# Designing a nanobody against N-(5'-phosphoribosyl)anthranilate isomerase

The target is N-(5'-phosphoribosyl)anthranilate isomerase from Bacillaceae.

Target sequence: MVLPKLKYCGIRNECDLKLVSHSLNQYVGFIFAESKRKVSPLDVRKWLEQVKMSNKKLVAVFVNPSLDEIKEAFKEVHFDVIQFHGNESVDFIKKVKALYSTEVWKALHHHSQTLNEMDVYKEIVDGYVIDSRTKNEWGGTGKSFDWNAVPAYIEFSTSHQKACFIAGGVNKDNILRLIDLKPDGIDLSSGIEENEQKAAHKIEELEERVLQHVKLS

Starting nanobody, numbered sequentially along the chain: QVQLVESGGGLVQAGASLRLSCAASGSSLLDNIILYGWYRQAPGKQRELVAAISSTGRWTNYADSVKGRFTISRDRAKNMVYLQMNSLKPEDTAVYYCNFYYYGDDGSADSWGQGTQVTVSS

The two are predicted to dock like this:
């Protein structure tokens, strides 16, 4: 059984950080773009002074940042990965990689042109984060995730020696189906939250399902 | 890669106890462990899971045949995993194998020990 790596994203306070520091995830994500999960680099530094992260990698998530915004974040915290979730150009990403030796991931939404967009970034990024939810799955429409396309994203990424993470509404009830598709990683945010913060019991339930699947399958 | 050595097996009477130990060495990959496990294989049978514990220590799983009698534990600082086997029965007779499941450079991987024999006589 090949188990995808786990990324727990949208850490917004010290309590969240402490929870995920003691959990199975390999990656911890901080969002520096406008969202309900936005944090400041200074606050992240302060939390990291109080919480040991062991062997976990730190991911800085941006949406169309300026170079100064990236420099400001790195002044406070050394990140292992920069994740770009906007319309950042290849040339901009090249500038960032010239300044920092971190991994760079490009986040993309799932739609009919996603493979073409992956092709645009393939020579400069180290990996992709594909949000597998379609627009029709948001806003409580009741539509299922279209994971039928996920194998194509994994095949593209593998053939170009890039990591492929899958995101979008992943939780304890659906993660095993995604694990069986064998992405390099799985990105979780709201699926491990309750009342707008990370919830210990949701993390425990998710991790129990994963571990039991690995040992019993 | 990760090297595992089991110890603590032997011949005992039904109802006795044994404690198996597994020592891991030889790699920085010991920091990337997901799951520790004990498996066993009786002659002519397939290898079966006996007990597992997560690297965090918070999740455990036991085969139905050993629940209440066997306890898995680990010492992360020493890279050790243990199996306390109480109230042993002849049907527990098997070679017991330690397993570490971890993230390697090319995804998740397993390492196995060479096994330690446990024989329970009536």
């Amino acid at each position: 059984m090949v188990l995808p790596k786990l990324k727990y994203c949208g850490i917004r306070n010290e309590c969240d950080l402490k929870l995920v520091s003691h959990s199975l995830n390999q990656y911890v994500g901080f969002i520096f773009a406008e969202s309900k999960r936005k944090v400041s680099p200074l606050d992240v530094r302060k939390w990291l002074e109080q919480v040991k992260m062991s062997n976990k990698k730190l991911v800085a998530v941006f949406v169309n940042p300026s170079l100064d915004e990236i420099k400001e974040a790195f002044k406070e915290v050394h990140f292992d990965v920069i994740q770009f979730h906007g319309n950042e150009s290849v040339d901009f990403i090249k500038k960032v990689k010239a300044l920092y030796s971190t991994e760079v991931w490009k986040a993309l939404h799932h739609h009919s042109q996603t493979l073409n967009e992956m092709d645009v970034y393939k020579e400069i990024v180290d990996g992709y984060v594909i949000d597998s939810r379609t627009k029709n799955e948001w806003g409580g429409t009741g539509k299922s995730f279209d994971w039928n396309a996920v194998p194509a994203y994994i095949e593209f990424s593998t053939s170009h020696q890039k990591a492929c993470f899958i995101a979008g509404g992943v939780n304890k009830d659906n993660i095993l189906r995604l694990i069986d598709l064998k992405p390099d990683g799985i990105d979780l945010s709201s699926g491990i939250e309750e009342n707008e913060q990370k919830a210990a019991h949701k993390i425990e339930e998710l991790e129990e399902r994963v571990l039991q699947h690995v040992k019993l399958s | 890669q990760v090297q595992l050595v089991e110890s603590g097996g032997g011949l005992v009477q039904a109802g006795a106890s044994l404690r198996l130990s597994c020592a891991a060495s030889g790699s920085s990959l010991l920091d990337n462990i997901i799951l520790y496990g004990w498996y066993r294989q009786a002659p002519g049978k397939q290898r079966e899971l006996v007990a597992a514990i997560s690297s965090t220590g918070r999740w455990t799983n036991y085969a139905d045949s050993v629940k209440g009698r066997f306890t898995i534990s680990r010492d992360r600082a020493k890279n050790m995993v243990y199996l306390q086997m109480n109230s042993l029965k002849p049907e527990d007779t098997a070679v017991y194998y330690c397993n570490f499941y971890y993230y390697g450079d090319d995804g998740s991987a397993d390492s196995w020990g060479q096994g330690t024999q446990v024989t329970v006589s009536s």

All structures and outcomes here are computed rather than measured, with each verdict on binding drawn from a predicted score for the interface.

## Round 1: R58->K

What happens when R58->K exchanges one positive side chain for another in the binder's CDR2?

Predicted affinity stays about the same. R58 hydrogen-bonds to the backbone of target H22 and forms a salt bridge with target E207. Lysine keeps the hydrogen bond and loses the salt bridge, which suggests that this ion pair contributes little. The starting design remains the running best.

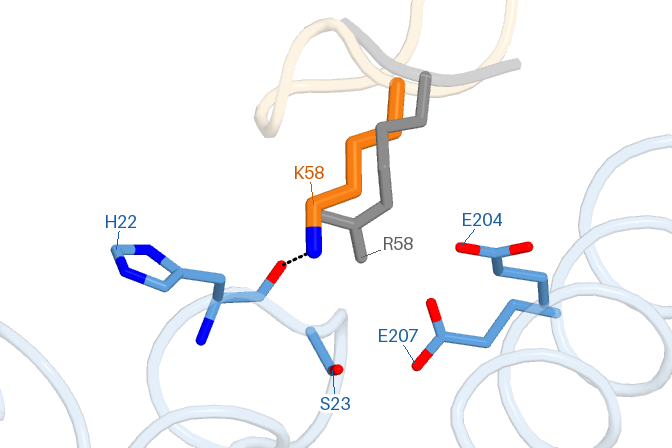
R58->K beside target H22, S23, E204 and E207, with the old side chain in gray, the new one in orange and the target's residues in blue. Dashes in these pictures mark polar contacts in a single prediction; the description keeps to bonds found in a majority of the models.

## Round 2: D31->G

How does the design fare when D31->G removes a side chain from CDR1?

The modelled interaction is essentially unchanged. Binder D31 rests against N55, in a target loop, and makes a backbone hydrogen bond to it. Glycine only grazes N55, so close contact there appears dispensable. The change is not kept.

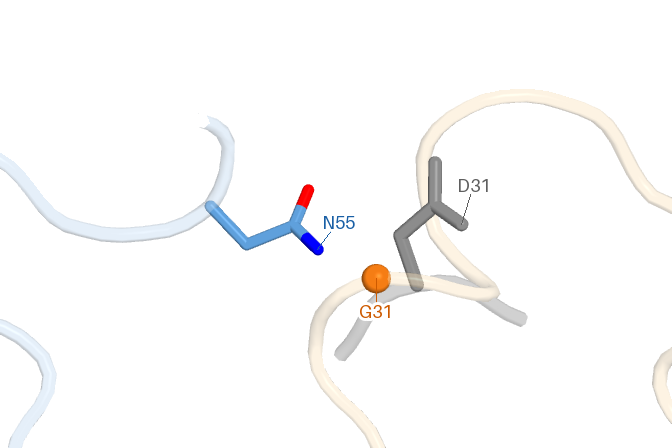
D31->G, shown with target N55.

## Round 3: D31->S

What does D31->S, a small polar replacement at the same position, do?

Predicted affinity falls sharply. The variant cannot be placed reliably on the target, so there are no new contacts to compare with the aspartate's. Losing the charge or the bond to target N55 is an unlikely explanation, since glycine gives up both at no evident cost.

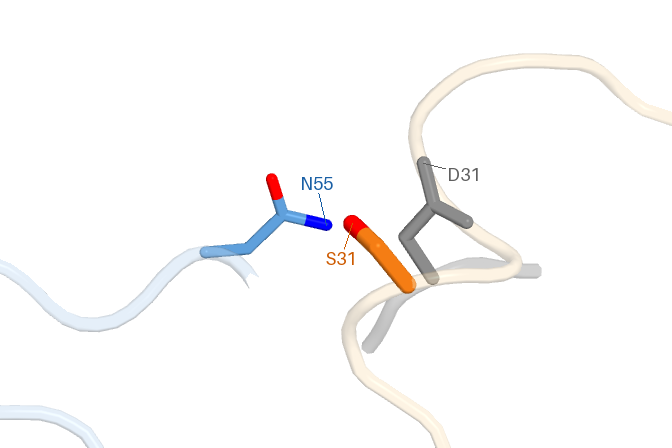
D31->S next to target N55.

## Round 4: D31->T

And what of D31->T, which brings a hydroxyl on a branched side chain?

This variant is inferior to the running best by the score, though less so than the serine variant. Its position on the target is also uncertain. The contacts do not explain why binder position 31 accepts aspartate and glycine but neither hydroxyl residue. D31 stays.

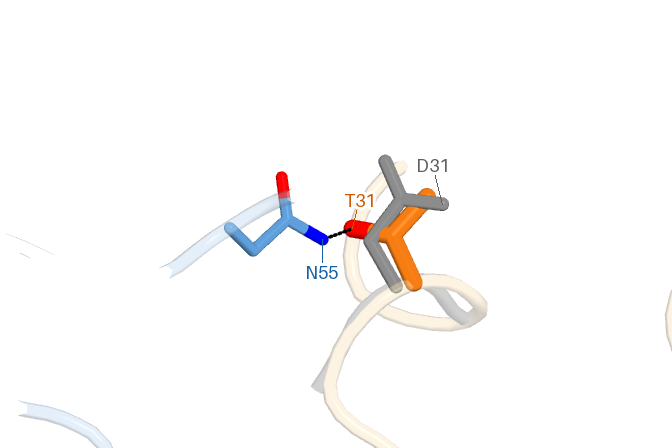
D31->T, with target N55 alongside.

## Round 5: S108->T

Does it matter if S108->T adds a methyl group in CDR3?

Yes, the change is predicted to boost binding. S108 hydrogen-bonds to the backbone of M1 and L3 at the target's N-terminus. Threonine preserves both bonds and also nestles against L3, while binder Y101 loses its own packing against that leucine.

The likely benefit is that one side chain now offers both a hydroxyl to the exposed backbone and a nonpolar surface to the leucine. T108 is carried forward.

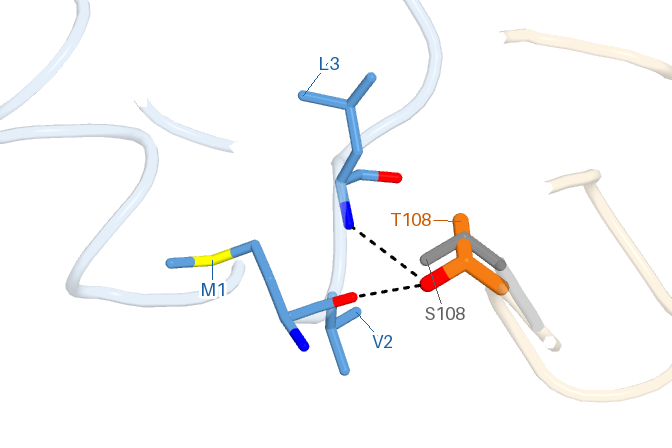
S108->T beside target M1, V2 and L3.

## Round 6: W59->E

What follows when W59->E turns a large CDR2 aromatic into an acid?

The modelled interaction gets much weaker. In the running best, W59 lies along a target helix, against E208, L211, Q212 and K215. The glutamate variant has no dependable binding arrangement, so any reason is an inference. It gives up a broad surface suited to L211 and the carbon stems of the neighboring residues, and it may put a negative charge near target E208. The change is dropped.

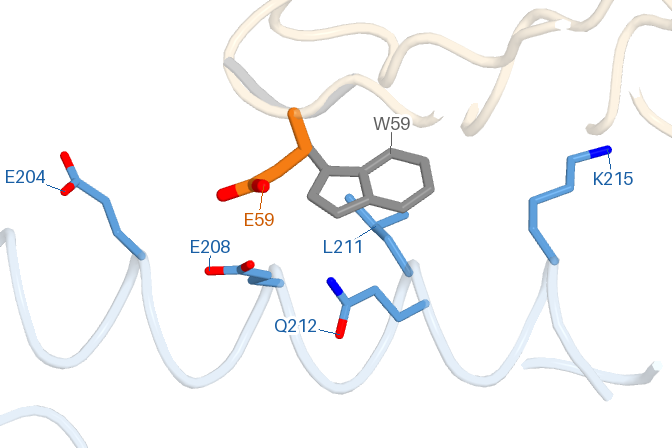
W59->E, with the variant laid onto the earlier design's pose, near target E204, E208, L211, Q212 and K215.

## Round 7: L35->Y

How does L35->Y, a bulkier side chain in CDR1, compare with the running best?

Predicted affinity decreases. L35 touches both L211 and K215 on the target helix, whereas tyrosine keeps only K215. Elsewhere, binder W59 loses contact with target Q212, and binder R58 gains contact with target E204. The long, flat ring probably fits beside the helix less well than leucine does, and L35 is retained.

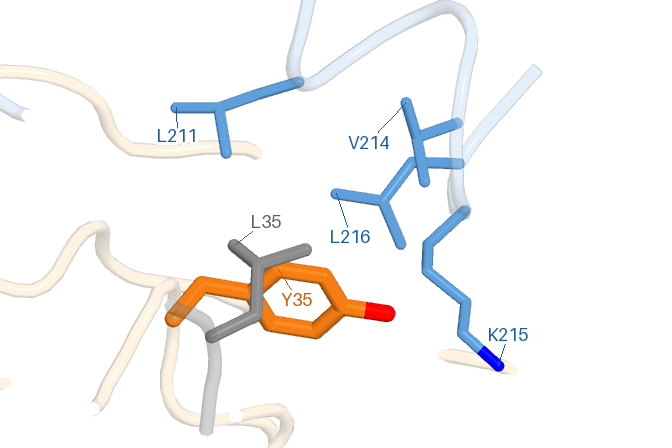
L35->Y among target L211, V214, K215 and L216.

## Round 8: Y103->M

What is the effect of Y103->M, which trades a CDR3 ring for a flexible chain?

It is predicted to diminish binding greatly. Y103 lies against target L3, P4, K5 and Q26, and hydrogen-bonds to Q26 and the backbone of P4. With methionine, the prediction settles on no trustworthy complex.

Tyrosine seems to suit this mixed surface because it combines a rigid nonpolar face with a polar tip. Methionine lacks both ring and hydroxyl, so this round cannot say which matters more. Y103 stays.

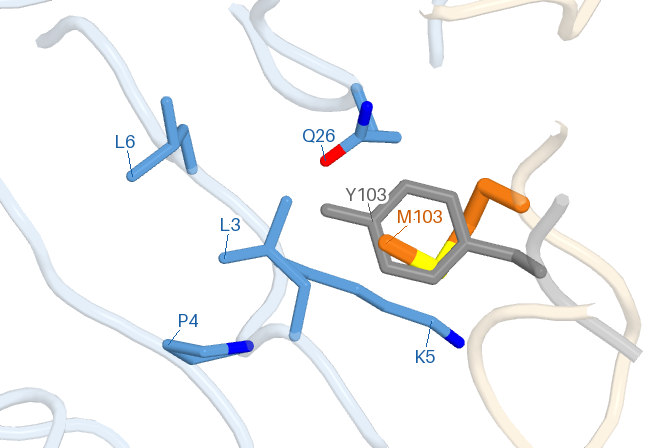
Y103->M, shown with target L3, P4, K5, L6 and Q26.

## Round 9: W59->K

How does a positive charge fare at binder position 59, through W59->K?

By the score, the variant is far inferior to the running best. Tryptophan's contacts along the target helix give way to a complex too uncertain to interpret. Since both charges fare badly, repulsion from target E208 cannot be the whole explanation. Loss of nonpolar cover around target L211 would account for both results, and the running best keeps W59.

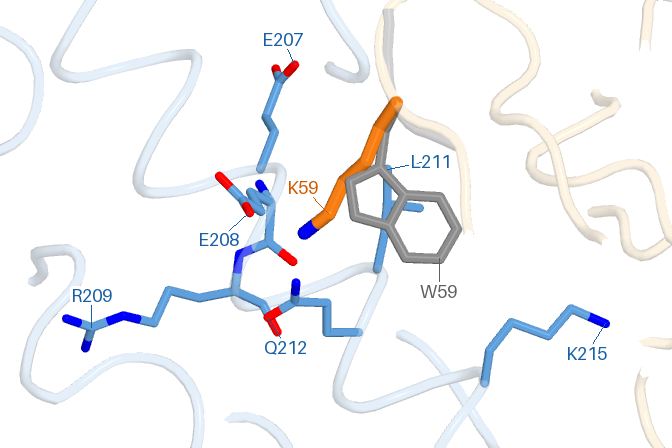
W59->K, with the variant superimposed on the earlier design's pose, near target E207, E208, R209, L211, Q212 and K215.

## Round 10: Y101->W

What happens when Y101->W enlarges a ring in CDR3?

Predicted affinity holds roughly level. Y101 hydrogen-bonds to the backbone of target M1 and sits against V214. Tryptophan loses that bond but touches target L3, V214 and K215. Binder L49, W59 and N61 also come into contact with target L216, while W59 parts from Q212.

The added packing may simply offset what is lost, so a longer list of contacts need not mean a better design. The change is not adopted.

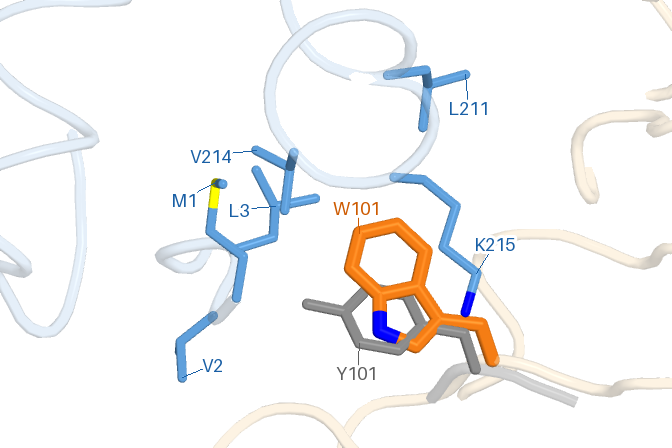
Y101->W among target M1, V2, L3, L211, V214 and K215.

## Round 11: W59->F

What does W59->F, a smaller aromatic in CDR2, do to the design?

The modelled interaction gets stronger. Phenylalanine keeps the contacts with target E208, L211 and Q212, and meets L216 in place of K215. Binder L35, A52 and the framework residue L49 also reach L216. Meanwhile, L35 loses target L211, and binder R58 loses its salt bridge to E207.

A plausible reading is that the smaller ring still covers the helix while letting nonpolar side chains gather around L216. Contact with L216 is not sufficient in itself, however, since it also appears in round 10 without a gain. F59 joins T108 in the running best.

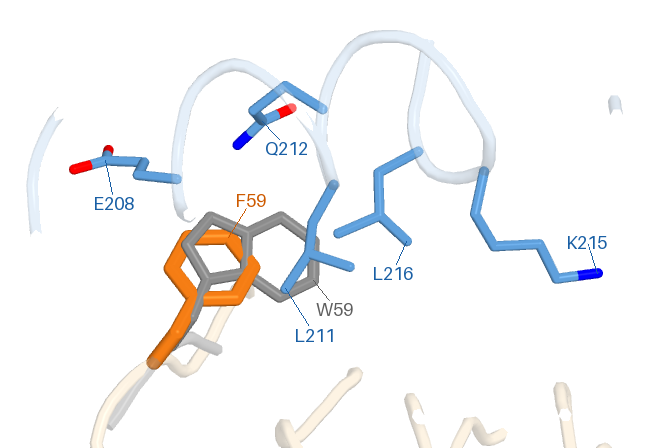
W59->F beside target E208, L211, Q212, K215 and L216.

## Round 12: R58->F

Does it make a difference when R58->F replaces a CDR2 charge with a ring?

Hardly, as the two designs are comparable by the score. In the running best, R58 simply leans on target H22, and phenylalanine makes only glancing contact with H22 and E204. Together with round 1, this suggests that position 58 carries little of the interface and does not need a positive charge. R58 stays.

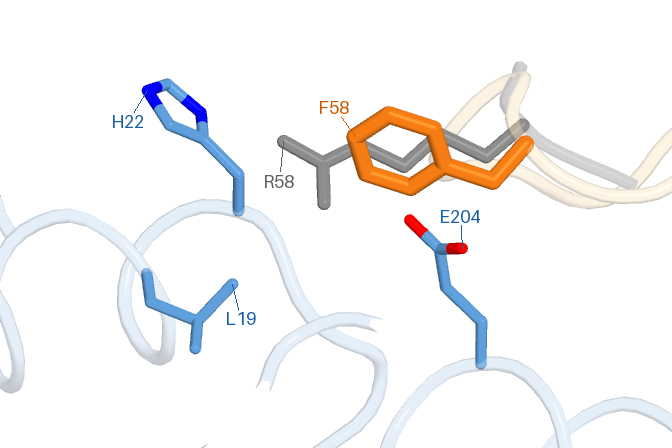
R58->F near target L19, H22 and E204.

## Round 13: F59->V

How does the binder respond to F59->V, which puts a short aliphatic side chain in place of the ring?

Predicted affinity is about unchanged. Valine still touches target E208 and L211 but does not reach Q212 or L216, and binder A52 also loses L216.

An aromatic ring is therefore not required in these models. Across tryptophan, phenylalanine, valine, glutamate and lysine, the simplest inference is that the position needs nonpolar surface against the helix near L211. The running best retains F59.

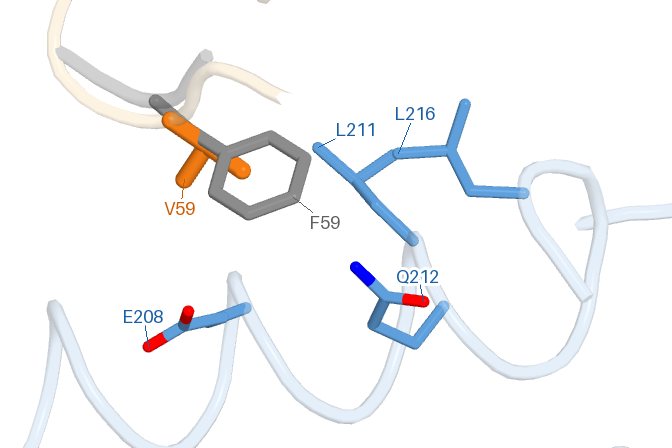
F59->V, shown with target E208, L211, Q212 and L216.

## Round 14: Y101->F

What comes of removing a CDR3 hydroxyl with Y101->F?

The modelled interaction keeps much the same strength. In the current running best, Y101 hydrogen-bonds to the backbone of target M1 and L3 and lies against L3, V214 and K215. Phenylalanine retains only the contacts with V214 and K215, while binder R58 gains a salt bridge to target E204.

Both phenylalanine and tryptophan do without the hydrogen bonding, so the ring against V214 probably matters more than the hydroxyl. Y101 stays.

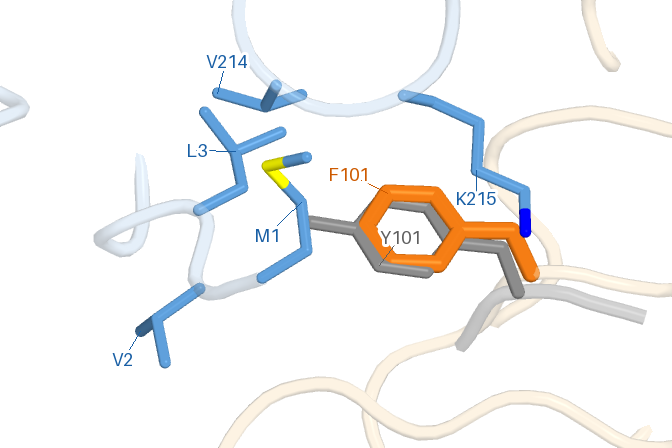
Y101->F among target M1, V2, L3, V214 and K215.

## Round 15: I34->L

What results when I34->L moves the branch point of a CDR1 side chain?

Predicted affinity rises. Isoleucine contacts target L3 alone, while leucine reaches both L3 and L24, which lie in separate loops. Binder D31 also picks up a backbone hydrogen bond to target N55, and binder R58 settles against target E204 with a salt bridge.

The two isomers are alike in size and chemistry, so shape is the likely cause. Branching farther from the backbone appears to let leucine span both target leucines, although the shifts elsewhere may contribute. L34 is kept.

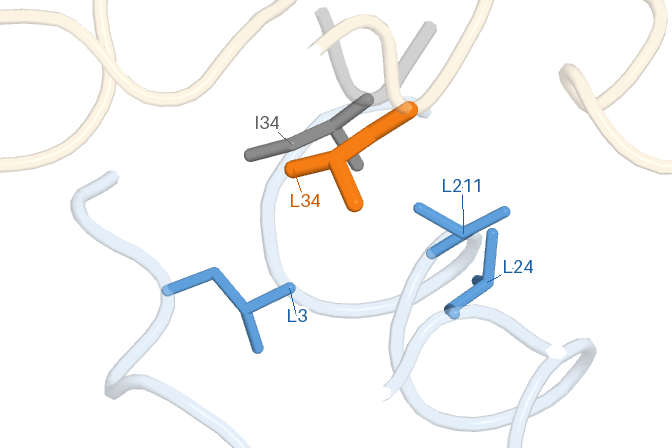
I34->L beside target L3, L24 and L211.

## What this target wants from a binder

The best design overall carries I34->L + W59->F + S108->T. Its predicted affinity is far above that of the starting nanobody, and its interface is modelled with confidence.

Final sequence: QVQLVESGGGLVQAGASLRLSCAASGSSLLDNILLYGWYRQAPGKQRELVAAISSTGRFTNYADSVKGRFTISRDRAKNMVYLQMNSLKPEDTAVYYCNFYYYGDDGTADSWGQGTQVTVSS

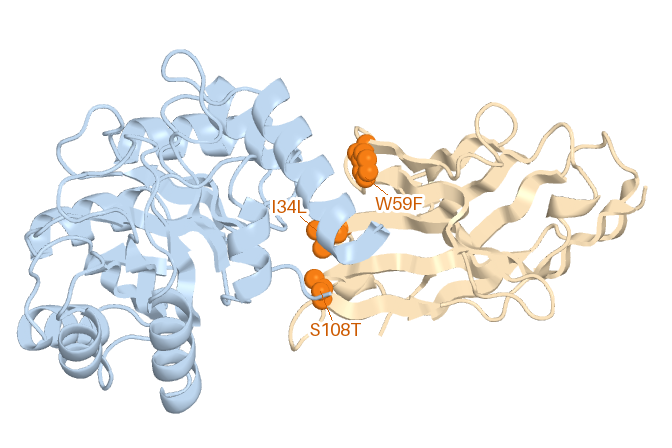
The whole final complex, with the target in pale blue, the binder in pale orange and the side chains that differ from the start as orange spheres.

The predictions favor a binder that engages both the target's N-terminal stretch and its C-terminal helix. At the N-terminus, they favor nonpolar packing combined with hydrogen bonds to the backbone. Binder Y103 covers target L3, P4, K5 and Q26, threonine at 108 both bonds to and touches L3, and leucine at 34 bridges L3 and L24.

Along the helix, they favor nonpolar side chains that fit around target L211, V214 and L216. At binder position 59, phenylalanine is preferred to tryptophan, and valine does about as well as phenylalanine. Leucine suits position 35, and any of the three aromatics tried serves at 101. In the final model, target K215 also receives a hydrogen bond from binder N99 and a salt bridge from D110, though no round tests their worth.

The predictions argue against either charge at binder position 59, methionine at 103, tyrosine at 35, and serine or threonine at 31. They are largely indifferent to the salt bridges of binder R58 and the hydroxyl of Y101. What they reward here are conservative changes that adjust a side chain's shape to the target's leucines while preserving its chemistry.